Designing a minibinder for an AraC/XylS-type domain

The target comes from an Enterobacterales protein containing a helix-turn-helix domain of the AraC/XylS type. The binding site is mostly helical, with nonpolar patches interspersed with positively charged side chains.

Target sequence: MHDDVINGVLDWVEENINMPISQADVVKKSGYSQRYFQDIFLGKTKLSIAKYILARKLSLSSVLLRLTNLSVFEISTIYSFHSQ

Starting binder, 74 residues in three helices: QNEEEFKEILHAMKNPEIKKAVTDKLKELAAEEVEKNRELIKSMGFSDDEIKELVEVVKEYVALDVDKLVAQVN

All structures and binding effects here are computer predictions, not measurements. Each candidate makes substitutions in the reference, meaning the best binder so far, and is compared with it. The starting binder is the first reference.

1. Q: Does binding get worse or better with F46→Q and L54→W? A: Much worse, most likely. In the reference, binder loop residue F46 rests against target K51 and L54, while binder L54, in helix 3, meets target L54, A55 and L58. The candidate has no reliable modelled pose. Adding polarity and bulk together may spoil this largely nonpolar patch.

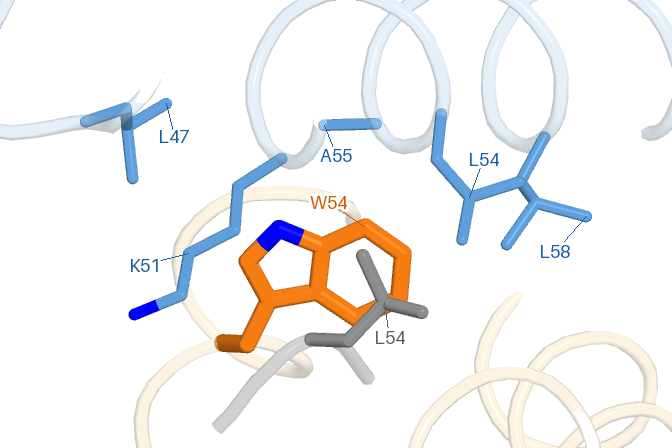
L54→W near target K51, L54, A55 and L58, with the old side chain gray, the new one orange and target residues blue. Dashes in these pictures mark polar contacts in a single prediction; the discussion ignores those that don't recur across predictions.

2. Q: Would I9→L with N15→D likely compromise the binder's hold? A: Yes, probably. Binder I9, in helix 1, lies against target L67 and I75, and loop residue N15 only grazes target Y79. Altered branching or the added charge could be responsible, but the candidate's placement is too uncertain to tell.

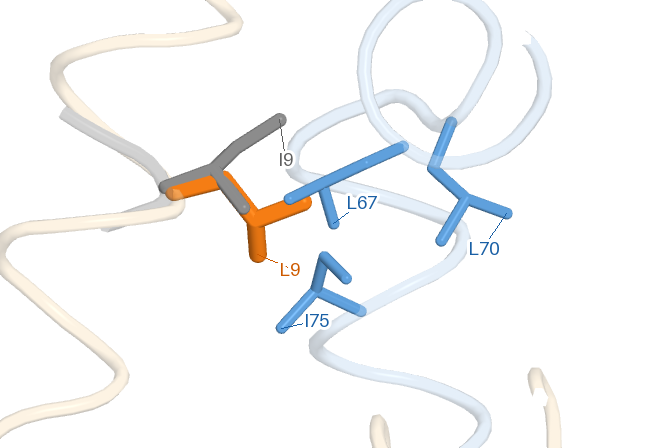
I9→L near target L67, L70 and I75, with the candidate overlaid on the reference pose.

3. Q: With F46→L and V62→I, would you expect a stronger or weaker binder? A: Weaker, by prediction. Binder V62, in helix 3, contacts target S59 and V63 and makes a backbone hydrogen bond to S59. No dependable pose emerges. Both substitutions stay nonpolar, which suggests that shape matters at one or both positions.

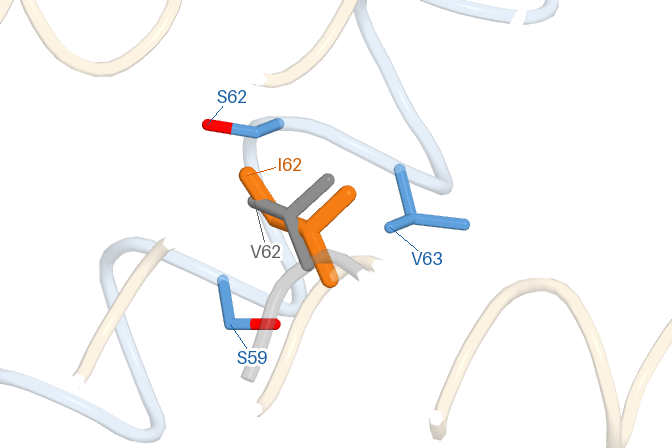
V62→I near target S59, S62 and V63.

4. Q: Is binding worse or better with Y61→L and L69→E? A: Far worse, most likely. In helix 3, binder Y61 spans target L47, Y52, A55 and R56, and binder L69 touches target L64. The candidate cannot be placed with confidence. Losing the ring, or putting a charge against a leucine, could account for this.

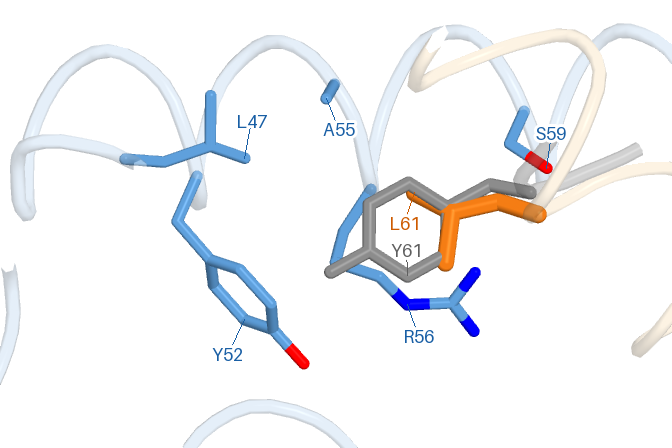
Y61→L near target L47, Y52, A55, R56 and S59.

5. Q: Would I9→L with L54→K likely loosen the binder's grip? A: Yes, and the predicted loss is large. The pose is again uncertain. Lysine would bring positive charge to a nonpolar patch beside target K51. The drop exceeds that of candidate 2, which shares I9→L, hinting that the lysine adds a cost.

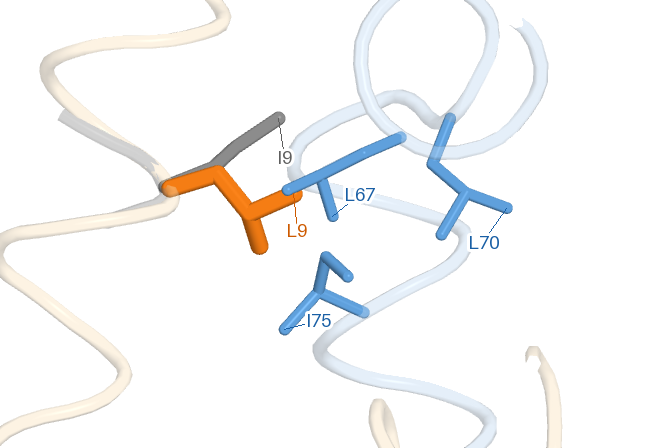
I9→L near target L67, L70 and I75, with the candidate superimposed on the reference pose.

6. Q: If N15→S and D65→L are made, would you call the binder stronger or weaker? A: Much weaker, as modelled. Binder D65, in helix 3, forms a salt bridge with target R56, hydrogen-bonds to S59 and touches L60. Leucine's side chain can make neither polar interaction. That seems a likelier cause than changing peripheral N15, though no trustworthy pose confirms it.

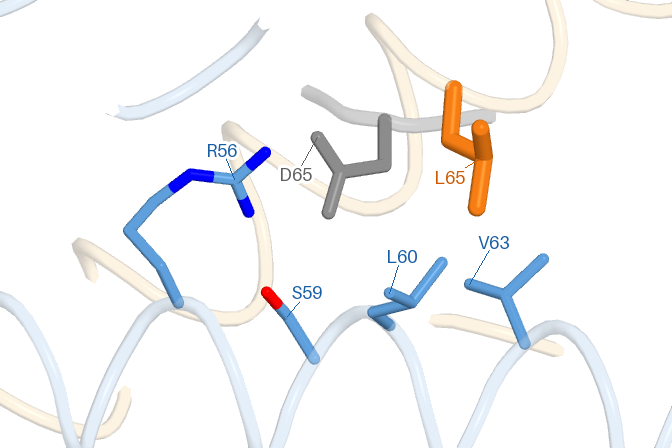
D65→L near target R56, S59, L60 and V63.

7. Q: Can you tell whether A21→D and D65→E make binding worse or better? A: Considerably worse, most likely, with no clear pose. Binder A21, in helix 2, just brushes target I78, a poor neighbor for a charge. Glutamate at 65 keeps its charge but reaches farther, perhaps too far to engage target R56 and S59 together.

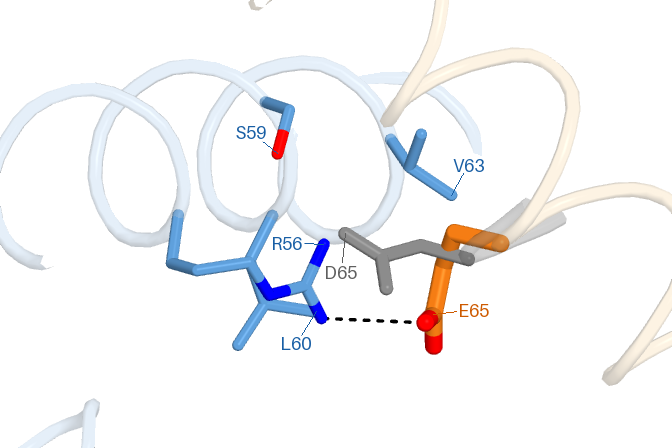
D65→E near target R56, S59, L60 and V63.

8. Q: Would I18→M with L54→G likely compromise the hold on the target? A: Yes, probably severely. Binder I18, in helix 2, leans on target Y79, and methionine would be more flexible there. Glycine at 54 removes the side chain that meets target L54, A55 and L58, and tends to destabilize helices. Without a credible pose, these remain possible explanations.

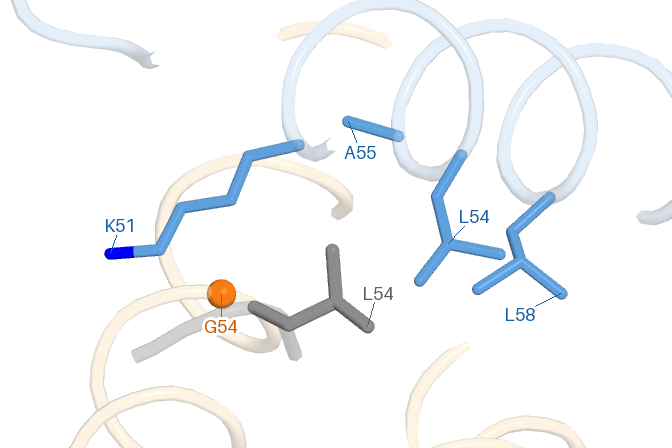
L54→G near target K51, L54, A55 and L58.

9. Q: Would L29→F and D65→P give a stronger or weaker binder? A: A far weaker one is predicted, and its position is unresolved. Binder L29, in helix 2, lies along target R66, where a ring may fit differently. Proline at 65 removes the charge that pairs with target R56 and could also distort helix 3.

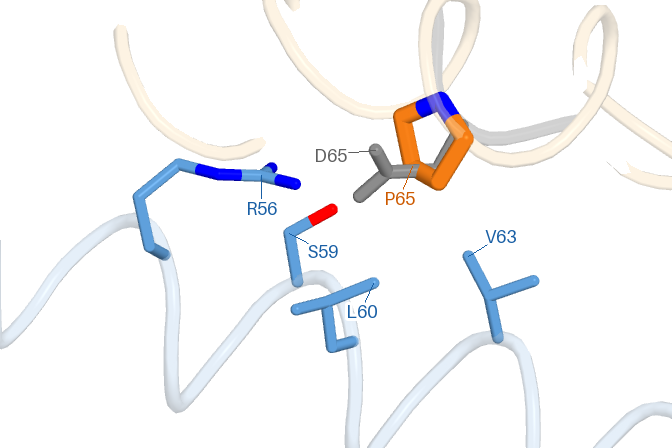
D65→P near target R56, S59, L60 and V63, with the candidate overlaid on the reference pose.

10. Q: Does binding get worse or better with E50→D and Y61→H? A: Better, most likely. Binder E50, in helix 3, has no lasting target contact, whereas D50 rests against target K51 and forms a salt bridge. H61 gives up tyrosine's contacts with target L47, Y52 and A55 but adds a hydrogen bond to R56. Binder D24 also gains one to target H82. These polar pairings plausibly outweigh the lost packing. Both substitutions enter the reference.

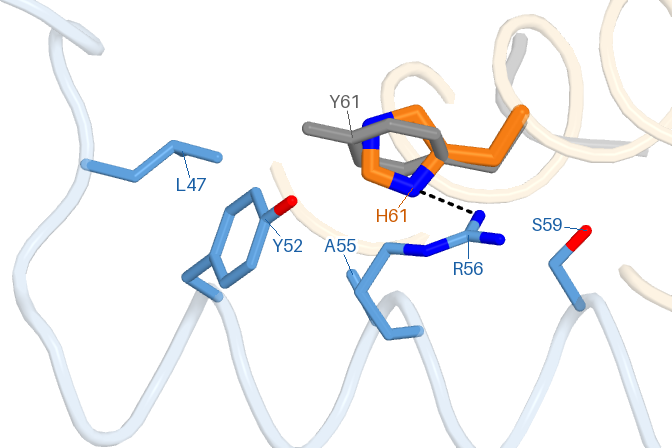
Y61→H near target L47, Y52, A55, R56 and S59.

11. Q: Would E33→D with K68→R likely compromise the binder's hold? A: Unlikely; it would probably tighten. In helix 2, binder D33 keeps glutamate's salt bridge with target R66 and adds a hydrogen bond to S62. In helix 3, binder K68 has no steady partner, but R68 pairs with target E14, despite nearing the like-charged R56. Either new bond could help, and both substitutions are carried forward.

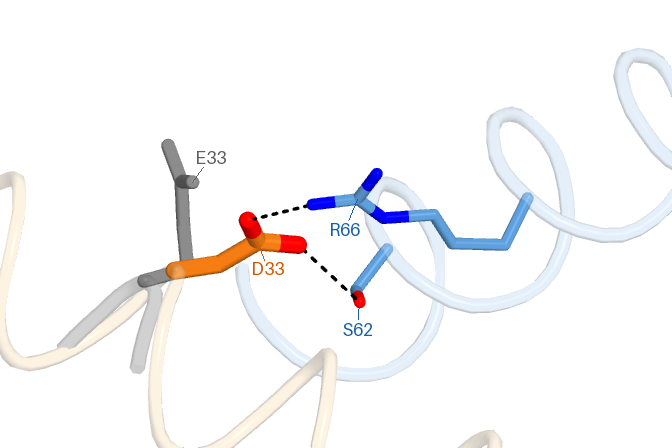
E33→D near target S62 and R66.

12. Q: With D24→S and L54→N, would you expect a stronger or weaker binder? A: Weaker, by prediction. Binder D24, in helix 2, touches target H82, a contact that serine loses. Binder N54 stays against target A55, touches target L54 and hydrogen-bonds to the K51 backbone. That bond may not repay the loss of a nonpolar side chain and the H82 contact.

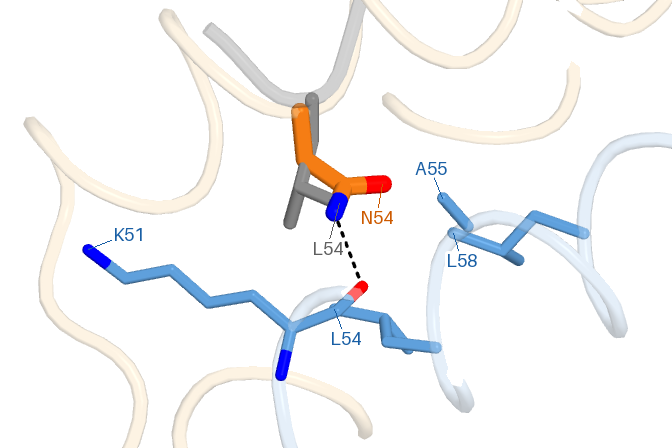
L54→N near target K51, L54, A55 and L58.

13. Q: Is binding worse or better with Q1→S and D33→E? A: Much worse, most likely. The binder's first residue makes no lasting target contact in either form. Restoring glutamate at 33 preserves the salt bridge with target R66 but loses the hydrogen bond to S62. This suggests that the shorter acid fits better, although it is not changed alone.

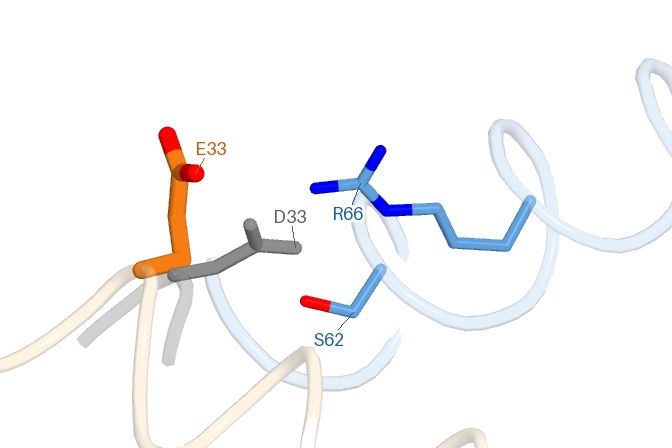
D33→E near target S62 and R66.

14. Q: Would H61→T with R68→K likely loosen the binder's grip? A: Yes, probably by a lot. Binder T61 hydrogen-bonds to target S59 but loses histidine's packing and hydrogen bond with R56. Binder K68 retains the salt bridge with target E14. The contacts point toward position 61, though lysine may also pair less well than arginine.

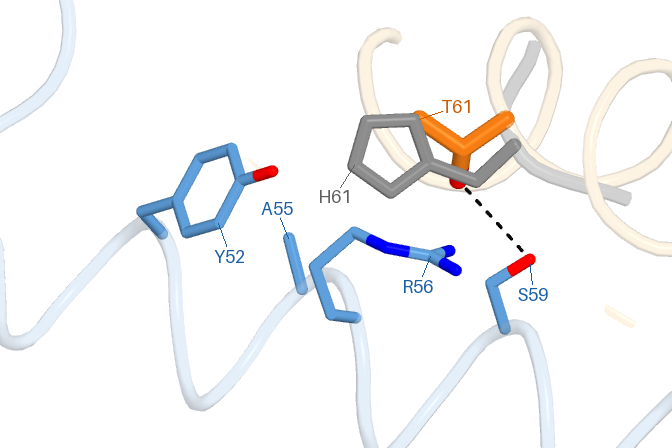
H61→T near target Y52, A55, R56 and S59.

15. Q: If F46→D and L54→S are made, would you call the binder stronger or weaker? A: Far weaker, as modelled. Binder F46 covers target A50, K51 and L54, while D46 has no persistent contact. Binder S54 leaves target A55 and only skims L47 and K51. Helix 2 also loses contacts with target I78 and H82, suggesting that stripping these nonpolar side chains shifts the whole binder.

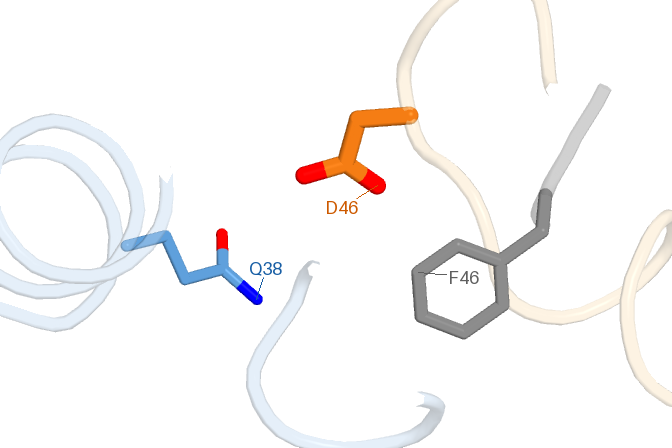
F46→D with target Q38, the reference binder overlaid on the new pose.

16. Q: Can you tell whether K20→E and V58→F make binding worse or better? A: Better, most likely. In helix 2, binder K20 scarcely reaches target H82, while E20 settles against it. In helix 3, binder F58 keeps valine's contacts with target L58 and S59 and trades A55 for S62. Binder M44 gains contact with target L58, though binder E53 loses its salt bridge with K51. Fuller packing may explain the gain, and both substitutions join the reference.

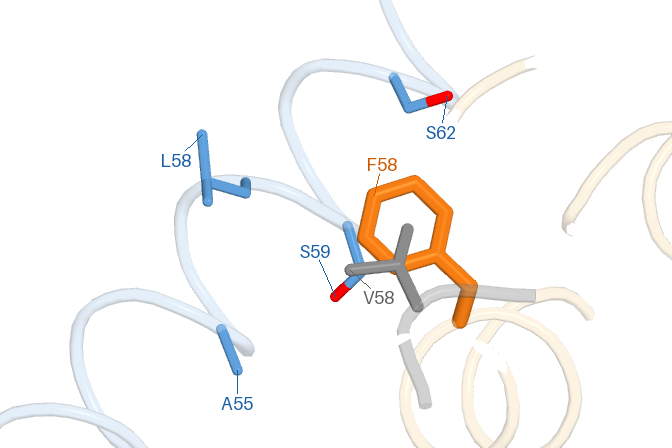
V58→F near target A55, L58, S59 and S62.

17. Q: Would I9→E with L54→M likely compromise the hold on the target? A: Yes, probably badly. Binder I9 now nestles against target L70, S71, V72 and I75. Glutamate hydrogen-bonds to the S71 backbone but loses L70 and puts a charge among nonpolar groups, a plausible penalty. Binder M54 touches target A55 as leucine does, while binder M44, F46 and F58 each lose a contact.

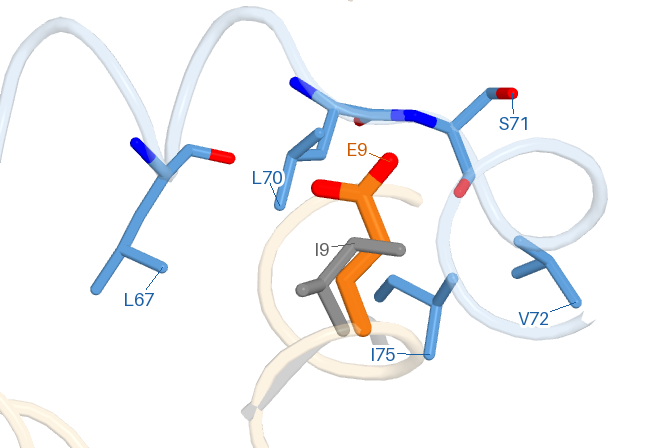
I9→E near target L67, L70, S71, V72 and I75.

18. Q: Would F6→R and F46→Y give a stronger or weaker binder? A: Much weaker, the prediction says, with no reliable pose. Binder F6, in helix 1, sits on target L64, L67 and T68, a surface ill suited to arginine's charge. Tyrosine at 46 adds a hydroxyl where phenylalanine meets target K51, L54 and A55. Either could disrupt packing.

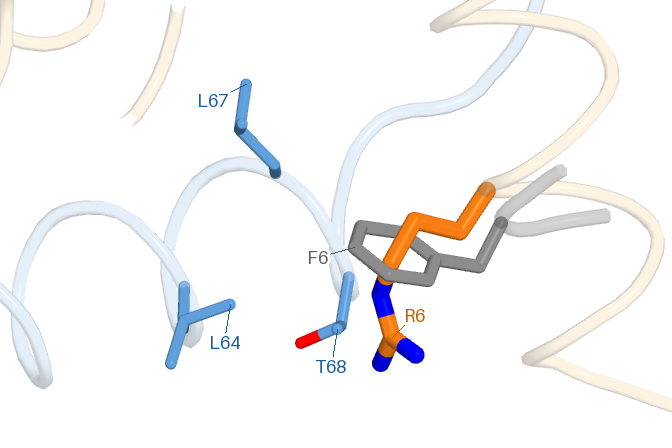
F6→R near target L64, L67 and T68, with the candidate superimposed on the reference pose.

19. Q: Does binding get worse or better with E32→V and V57→I? A: Worse, most likely. In helix 2, binder E32 lightly touches target R66, and valine loses that contact. In helix 3, binder I57 keeps valine's contacts with target A55 and R56 and adds Y52. These small differences do not clearly explain the decline.

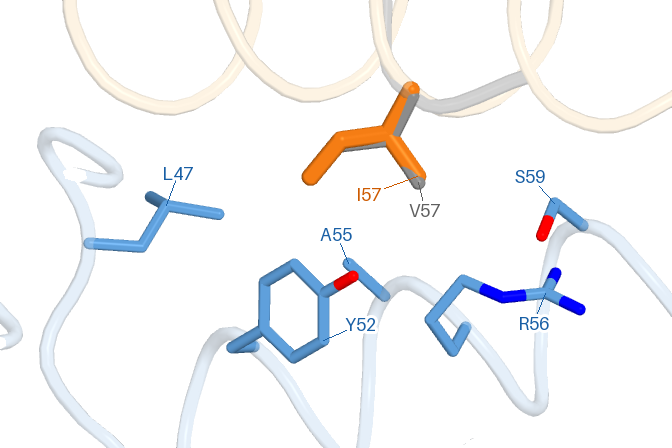
V57→I near target L47, Y52, A55, R56 and S59.

The best design overall is candidate 16, which carries K20→E, E33→D, E50→D, V58→F, Y61→H and K68→R. It is predicted to bind far better than the starting binder, with a confidently modelled interface.

Final sequence: QNEEEFKEILHAMKNPEIKEAVTDKLKELAAEDVEKNRELIKSMGFSDDDIKELVEVFKEHVALDVDRLVAQVN

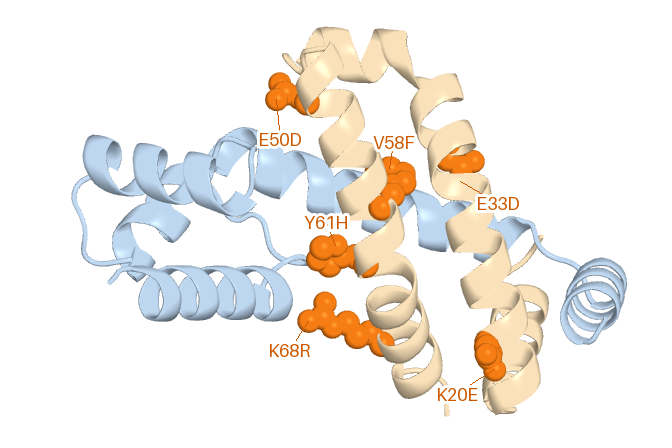
The final complex, with the target pale blue, the binder pale orange and side chains that differ from the start as orange spheres.

What does this target want from a binder? Because substitutions come in pairs, single-position preferences are inferences. The predictions favor nonpolar side chains in two regions. Binder F6 and I9 cover the target surface from L64 to I75, while binder F46, L54 and F58 cover the stretch from target K51 to S62.

Around these patches, the predictions favor short acids facing the target's positive residues: binder D33 with target R66 and S62, binder D50 with target K51, and binder D65 with target R56. They also favor histidine at 61 against target R56, arginine at 68 paired with target E14, and acids at 20 and 24 beside target H82.

The predictions argue against charges at binder positions 6 and 9, replacing F46, L54 or D65, lengthening the acid at 33, and leucine or threonine at 61. Even conservative substitutions appear in candidates with weaker predicted binding, so side-chain length and shape seem to matter alongside charge and polarity.